# Fitting a helical minibinder to SixA

The surface covered by this binder had two parts: a tryptophan-bearing helix near the target's N terminus, and a stretch of helices and loop toward its C terminus, where methionine and leucine lay beside polar groups. The target was the bacterial phosphohistidine phosphatase SixA, and the binder was a three-helix miniprotein of 68 residues.

Target sequence: MTGLTLQGARGWATWLETPSAARLAPVTSSDPLSQPDDDRASASGEGARTLVLMRHARAEDAAASDSLRQLSSSGRRDAAAAGRWLAARGLRPDHALVSSAVRTHQTWEQVCVGAGWSLEPQLDRGMYEAGTEAALDLVRLVRSEVSTLVVVGHNPTVGTLAQLLDDGEGDQEASMGLLSGYPTAAITVYAVATAWADLGEQTATLRAHHVARA

Starting binder: MSLKERIIAFLKRAREYARGANADMIDRQINVLENSDLSDLRLEKMKHLAEQVGEQVAEKAAERAAAQ

Computed backbone of the complex, before any changes:
């Protein structure tokens, strides 16, 4: 009695990969490949890791140089709201990797105010103008003992990294939010089953997406 | 047809069978595709999301048919 297959709908789910010249009867090819998860990969059980990526909050346009641009008053409020949101989710980082620009540092400071955290950030000059590959390499250097990492950076790098890390198996609402862009004070939260050194394309599971606004 | 157009066509077909949250998700995905200029990376992510909701629609439609 079960086992009725809606061939049209199921076939539609897979037709995007089919050449347009191939017309086929709806096929429920039972290729439900569960990844062979069985016998290996026990390795990834060593303490779930959490990655939080964040773009700095809104900054003033004028400054002596770009790296010295400060958060606007609304940007400070938004960053504090981001901190409250993160704390409300029960997140408590044990490390923060923050670009050395004033606006990313100030974002971190206000996040800590809002969250009630007192964690000193690792300020990193390399993050300031890093491309995506360089930023990922900096994250890979984080000590293996860190369980919850916050990274505060800049677009387009942090927004691209947010997309690249996503394995597609996470929260659908968060995934939709991520596709709309990565505005100031955007936040993505990932579960990371790998060591930091093994972080790469499609190795993190998206758990939440938020754009902080006070 | 471009990849973007193929995803939209797929979603429109899936929409005919979708109800509730799945229908809402399809409508949002079509809106993003029609009103945003997506990079290749984001378009591939969109393709994956469309496939997921299509599978959910197929599962729900099969459940409805079995319940009748």
């Amino acid at each position: 009695m079960t086992g009725l297959t809606l061939q049209g709908a199921r076939g539609w789910a897979t037709w995007l990969e089919t050449p347009s010249a191939a017309r086929l009867a709806p096929v429920t090819s039972s290729d439900p490949l569960s990844q062979p998860d069985d016998d290996r990969a026990s390795a990834s059980g060593e303490g779930a890791r959490t990655l939080v990526l964040m773009r700095h909050a809104r900054a003033e346009d004028a400054a002596a140089s770009d790296s010295l641009r400060q958060l606007s008053s609304s940007g400070r409020r938004d960053a504090a709201a981001a901190g409250r949101w993160l704390a409300a989710r029960g997140l408590r980082p044990d490390h923060a990797l923050v670009s050395s620009a004033v606006r990313t540092h100030q974002t971190w400071e206000q996040v800590c105010v809002g969250a009630g955290w007192s964690l000193e950030p690792q300020l990193d000059r390399g993050m300031y103008e890093a491309g995506t590959e360089a930023a990922l390499d900096l994250v890979r250097l984080v000590r293996s003992e860190v369980s919850t990492l916050v990274v505060v950076g800049h677009n387009p790098t942090v927004g691209t990294l947010a997309q690249l890390l996503d394995d597609g198996e996470g929260d659908q609402e968060a995934s939709m939010g991520l596709l709309s862009g990565y505005p100031t004070a955007a936040i993505t939260v990932y579960a990371v089953a790998t060591a930091w050194a093994d972080l790469g394309e499609q190795t993190a599971t998206l758990r939440a997406h938020h754009v902080a606004r006070a | 047809m471009s990849l973007k157009e193929r995803i939209i066509a797929f979603l429109k077909r899936a929409r005919e069978y979708a109800r509730g949250a799945n229908a809402d998700m399809i409508d949002r995905q079509i809106n993003v595709l029609e009103n945003s200029d997506l990079s290749d990376l984001r378009l591939e992510k969109m393709k994956h999301l469309a496939e997921q909701v299509g599978e959910q629609v197929a599962e729900k439609a099969a459940e409805r048919a079995a319940a009748q």

At the outset, F10 in binder helix 1 rested against target W12, A13 and W15. Helix 2 covered target M176, and helix 3 ran across target Q163, G168 and L179. Every structure and every verdict on binding here came from prediction, with nothing measured. Each mutant was made from the best design so far, called the template, and compared with it.

## Helix 3 and the flanking contacts

With R to S at position 42, the mutant's predicted binding underperformed the template's. In binder helix 3, R42 had lain against target Q163 and L179. Serine is probably too short to supply that contact, although the mutant could not be placed reliably on the target. The template stayed as it was.

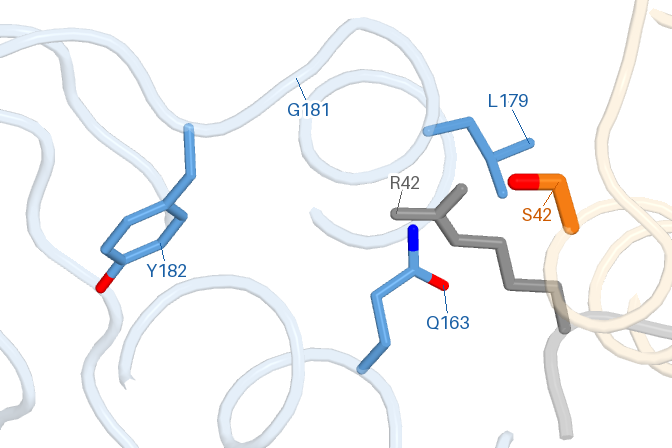
R to S at position 42, with the old side chain in gray, the new one in orange, and target Q163, L179, G181 and Y182 in blue. In every panel, a dashed line is a polar contact in that particular model; the description keeps to bonds found in a majority of the models.

In the mutant with Y to S at position 17 and L to F at position 49, predicted recognition of the target was poorer. Binder Y17 had only grazed target W12, while L49 sat against target S175 and L179. No dependable complex emerged, so either the lost ring at 17 or the added bulk at 49 could have been responsible. Neither was kept.

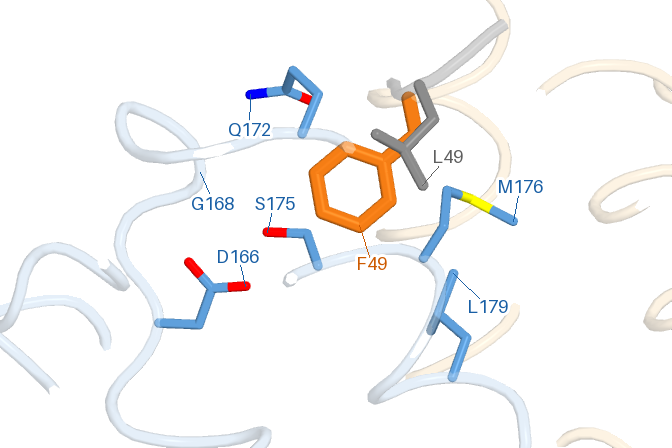
L to F at position 49, with target Q172, S175, M176 and L179.

Adding A to L at position 14 and R to I at position 42 was expected to weaken binding. Binder A14 had made marginal contact with target W12, and the new side chains could not be located with confidence. Losing R42 again may have hurt, but the leucine could also have contributed. The pair was dropped.

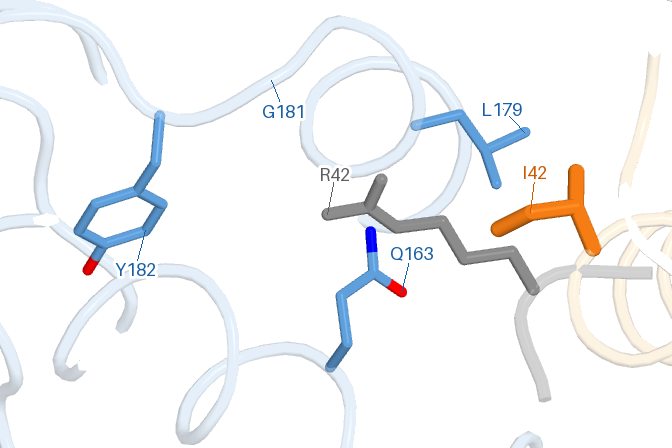
R to I at position 42, with target Q163 and L179.

Between the template and the mutant with R to Y at position 13, the better predicted binder was the template. R13, in binder helix 1, had no consistent partner on the target, and the mutant's placement was uncertain. The contacts did not explain this loss.

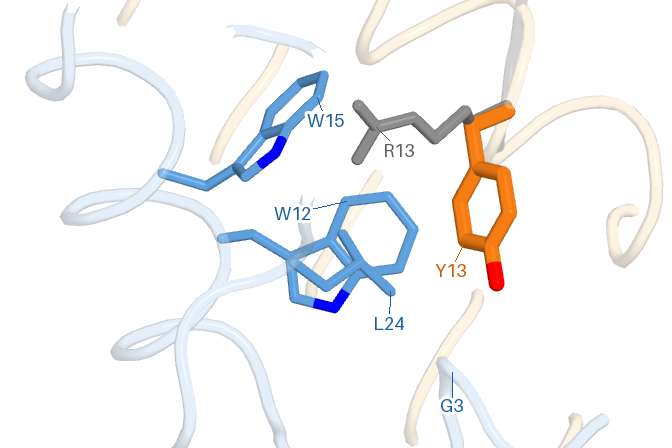
R to Y at position 13, with target W12 and W15.

## Helix 2 and the methionine patch

The mutant with F to M at position 10 and R to Q at position 28 fell short of the template in predicted binding. It gave up the aromatic ring beside target W12 and W15, along with the charge that paired binder R28 with target E173. Either loss could have mattered, and no reliable model was available to separate them. Both original residues stayed.

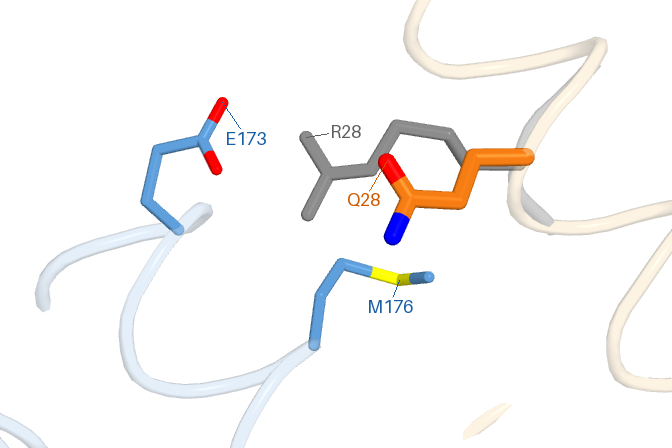
R to Q at position 28, laid onto the earlier design's pose, with target E173 and M176.

With V to L at position 32, predicted recognition was far better. In binder helix 2, valine had scarcely reached target M176. Leucine, one carbon longer, packed against both M176 and L179 of the target, and binder L49 also gained contact with M176. The extra reach probably filled a gap between nonpolar surfaces, shielding them from water. This mutant became the template.

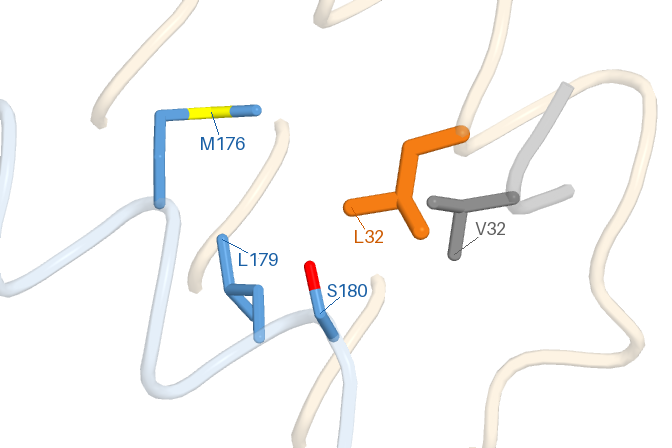
V to L at position 32, with target M176, L179 and S180.

## Along the target's tryptophan helix

Adding R to Y at position 13 and L to I at position 41 was predicted to make binding much weaker. In this template, binder R13 leaned on target W12, and L41 on target Q163 and L164. The mutant had no trustworthy placement and was discarded. Tyrosine at 13 had already fared poorly alone, so the effect of isoleucine's different branching remained unknown.

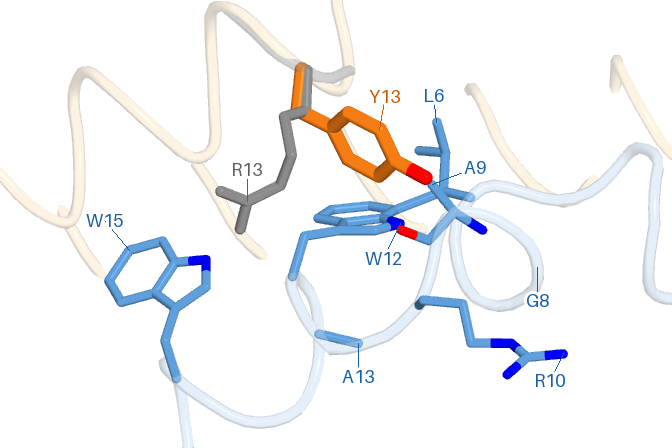
R to Y at position 13, laid onto the earlier design's pose, with target A9, W12 and W15.

Of the template and the mutant with R to A at position 13 and E to R at position 51, the mutant was the better predicted binder. Binder A13 only brushed target W12, but nearby binder A9 now met target W15. In helix 3, E51 had hardly touched target L16, whereas R51 formed a salt bridge with target E17. Binder L32 also reached target S180, and binder A58 met target A9. Better charge pairing and less bulk were both plausible causes, and the two replacements were carried forward together.

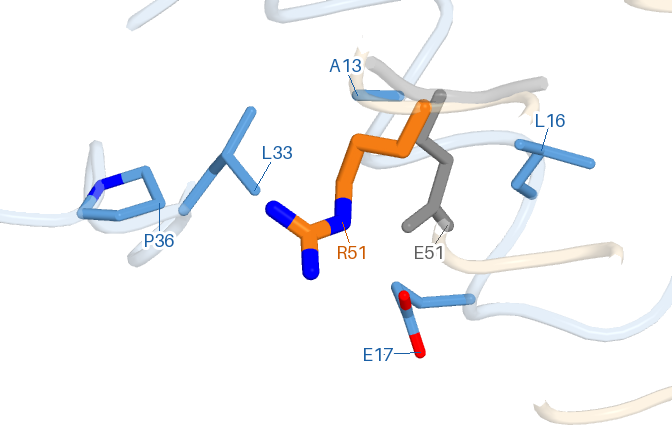
E to R at position 51, with target L16 and E17.

With A to M at position 58, modelled binding fell far below the template's. In helix 3, the alanine had fitted against target A9. Methionine added target L4 and W12, and other contacts appeared nearby, but binder A9, L32 and R42 lost their packing on target W15, S180 and Q163, respectively. The larger side chain may have shifted the whole binder, so that local gains cost it elsewhere. Alanine stayed.

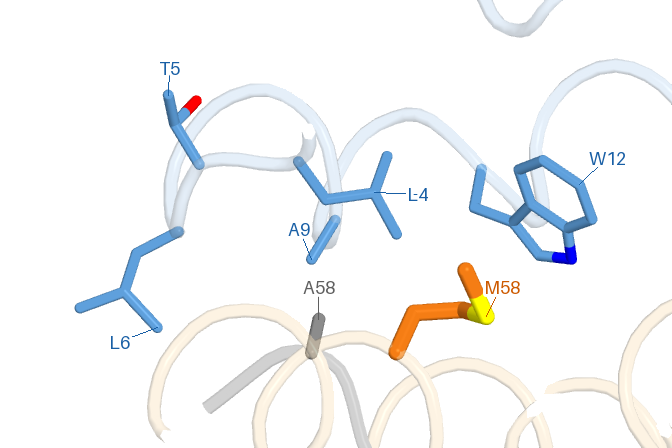
A to M at position 58, with target L4, A9 and W12.

## The middle of helix 3 and the target's N terminus

In the mutant with L to N at position 49, computed recognition was far poorer. Binder L49 had nestled against target Q172, S175 and M176. Asparagine made a hydrogen bond to S175 instead, while binder R42 and K45 lost theirs to the backbone of target L179 and Q163. The new polar bond apparently could not repay the lost packing, and leucine was retained.

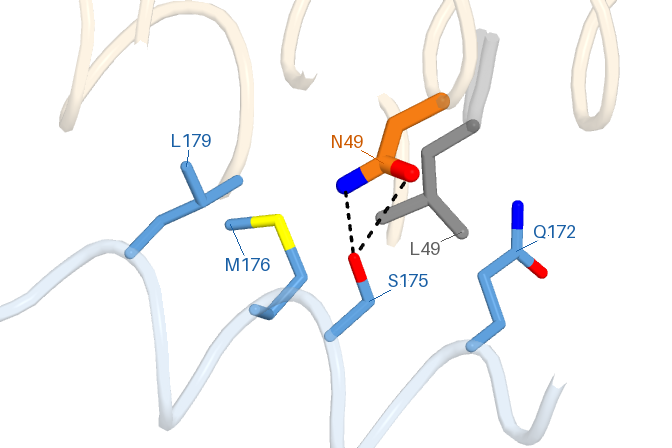
L to N at position 49, with target Q172, S175 and M176.

Introducing Y to H at position 17 was expected to loosen binding. In this template, binder Y17 lay against target M1, T2 and L4 and hydrogen-bonded to the backbone of that methionine. Histidine settled on target W12 instead, and contacts made by binder A9, R28 and L32 disappeared. The smaller, more polar ring seemed less able to hold the target's N terminus, and it was not adopted.

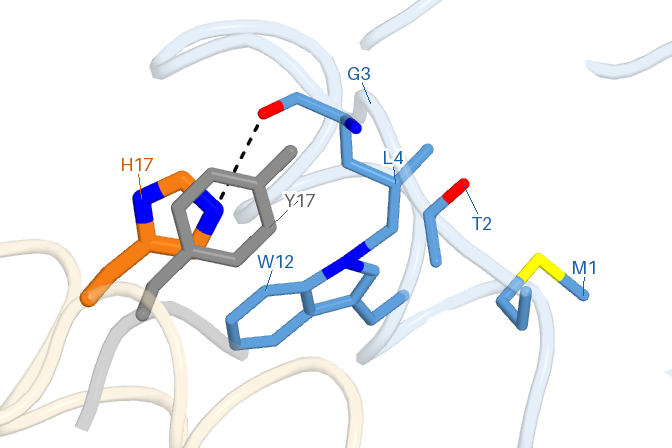
Y to H at position 17, with target M1, T2, L4 and W12.

Set against the mutant with Y to A at position 17 and K to D at position 45, the template was by far the better predicted binder. Binder K45 had donated hydrogen bonds to the backbone of target Q163 and D166, which a short, negatively charged aspartate side chain cannot do. The tyrosine ring was gone too, and the mutant's position was unresolved, so the loss could not be assigned to either replacement.

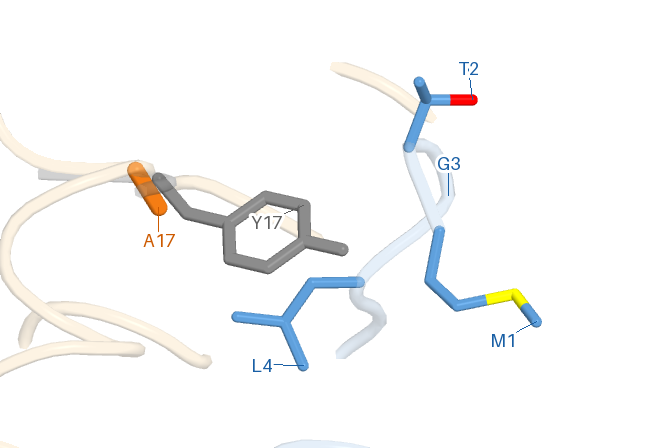
Y to A at position 17, laid onto the earlier design's pose, with target M1, T2 and L4.

## The two ends of the binder

The mutant with A to L at position 62 greatly underperformed the template in predicted binding. Near the end of helix 3, alanine had just skimmed target L4 and L6. Leucine packed against target L4, T5, L6 and A9, and binder L49 gained target L179. However, binder L32 left target S180, and binder Q56 lost its hydrogen bond to target Q172. As at position 58, added bulk may have disturbed the fit farther away, and alanine was kept.

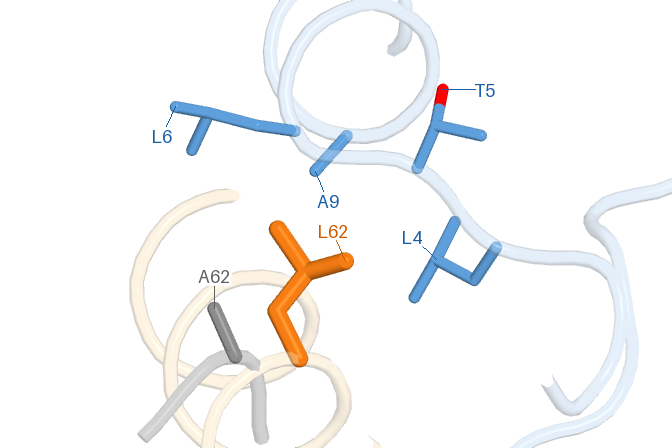
A to L at position 62, with target L4, T5, L6 and A9.

With M to T at position 1, modelled recognition was better. Neither residue made lasting contact with the target from this terminal loop, although binder M25 gained contact with target E173. The contacts offered no direct explanation, but the mutant became the template.

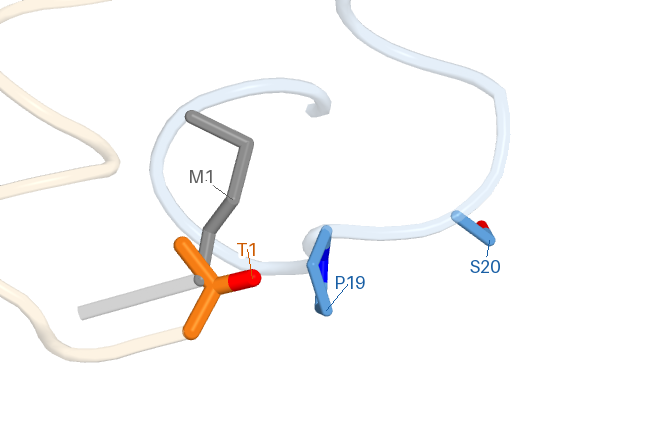
M to T at position 1, with target P19 and S20.

Adding I to V at position 7 was predicted to leave binding about the same. Both side chains reached target L16 from helix 1, though binder A61 lost contact with target L4. The site seemed to tolerate a slightly smaller nonpolar residue, but with no gain, the template kept isoleucine.

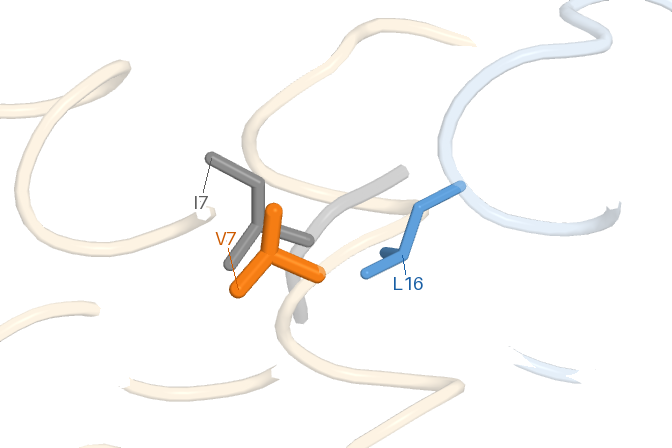
I to V at position 7, with target L16.

## Around target M176 and L179

Between the template and the mutant with L to V at position 49, prediction strongly favored the template. Valine touched target L179 in place of Q172, S175 and M176, while binder Y17 and M25 lost target W12 and E173, respectively. Taken with the asparagine and phenylalanine mutants, this suggested that the site needed leucine's length and shape as well as its nonpolar character.

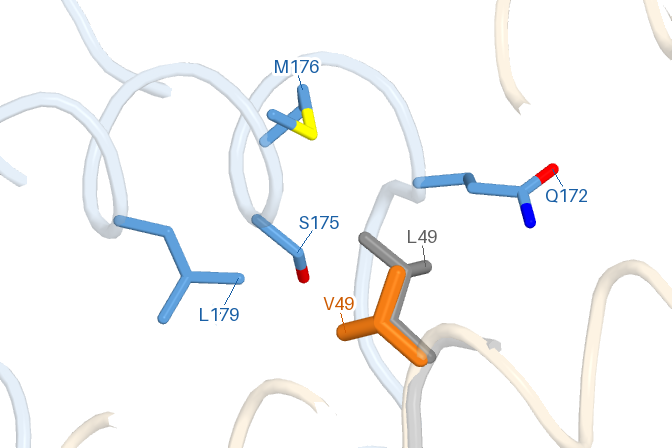
L to V at position 49, with target Q172, S175, M176 and L179.

With R to N at position 28 and M to N at position 46, predicted binding lagged far behind the template's. Binder R28 had paired with target E173 and lain across M176, while binder M46 covered target L179. Short, neutral, polar asparagine was probably a poor substitute in either role, but the mutant could not be positioned reliably and the effects were not separated. Neither replacement was kept.

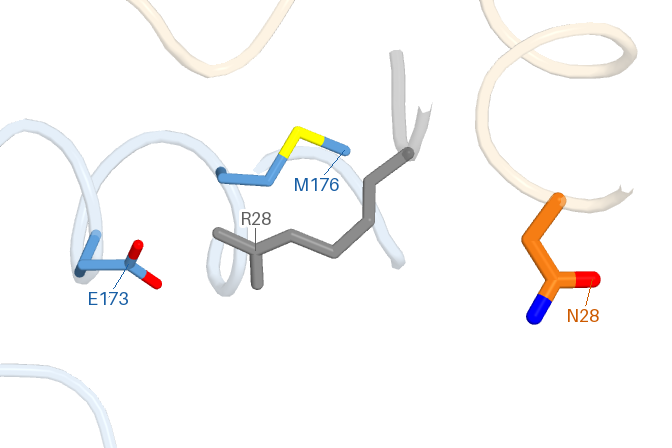
R to N at position 28, laid onto the earlier design's pose, with target E173 and M176.

## The whole interface

The best design overall carried M to T at position 1, R to A at position 13, V to L at position 32 and E to R at position 51. It was predicted to bind far better than the starting design, and its interface was modelled with confidence.

Final binder: TSLKERIIAFLKAAREYARGANADMIDRQINLLENSDLSDLRLEKMKHLARQVGEQVAEKAAERAAAQ

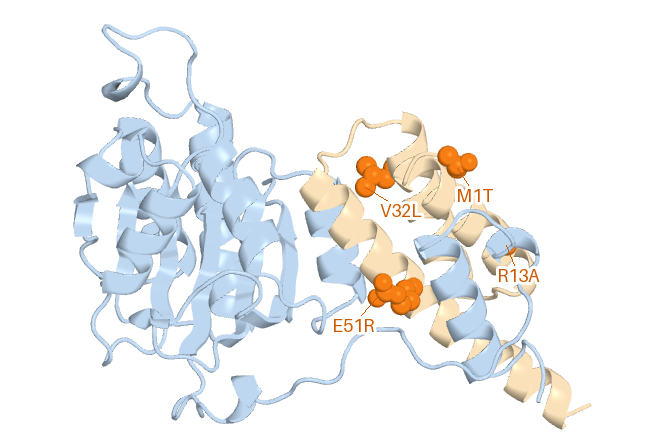
The final complex, with the target in pale blue, the binder in pale orange, and side chains that differ from the start as orange spheres.

The predictions most clearly favored leucine at binder positions 32 and 49, covering the patch around target M176 and L179. Single replacements also supported a long arginine at 42 and tyrosine at 17, while position 7 accepted either isoleucine or valine. Evidence from paired replacements was less certain, but was consistent with an aromatic ring at 10, alanine at 13, methionine at 46, lysine at 45 for the target backbone, and arginines at 28 and 51 opposite target E173 and E17.

The predictions disfavored a shorter or polar side chain at binder position 49, tyrosine at 13, and bulky replacements for the alanines at 58 and 62, even where these added local contacts.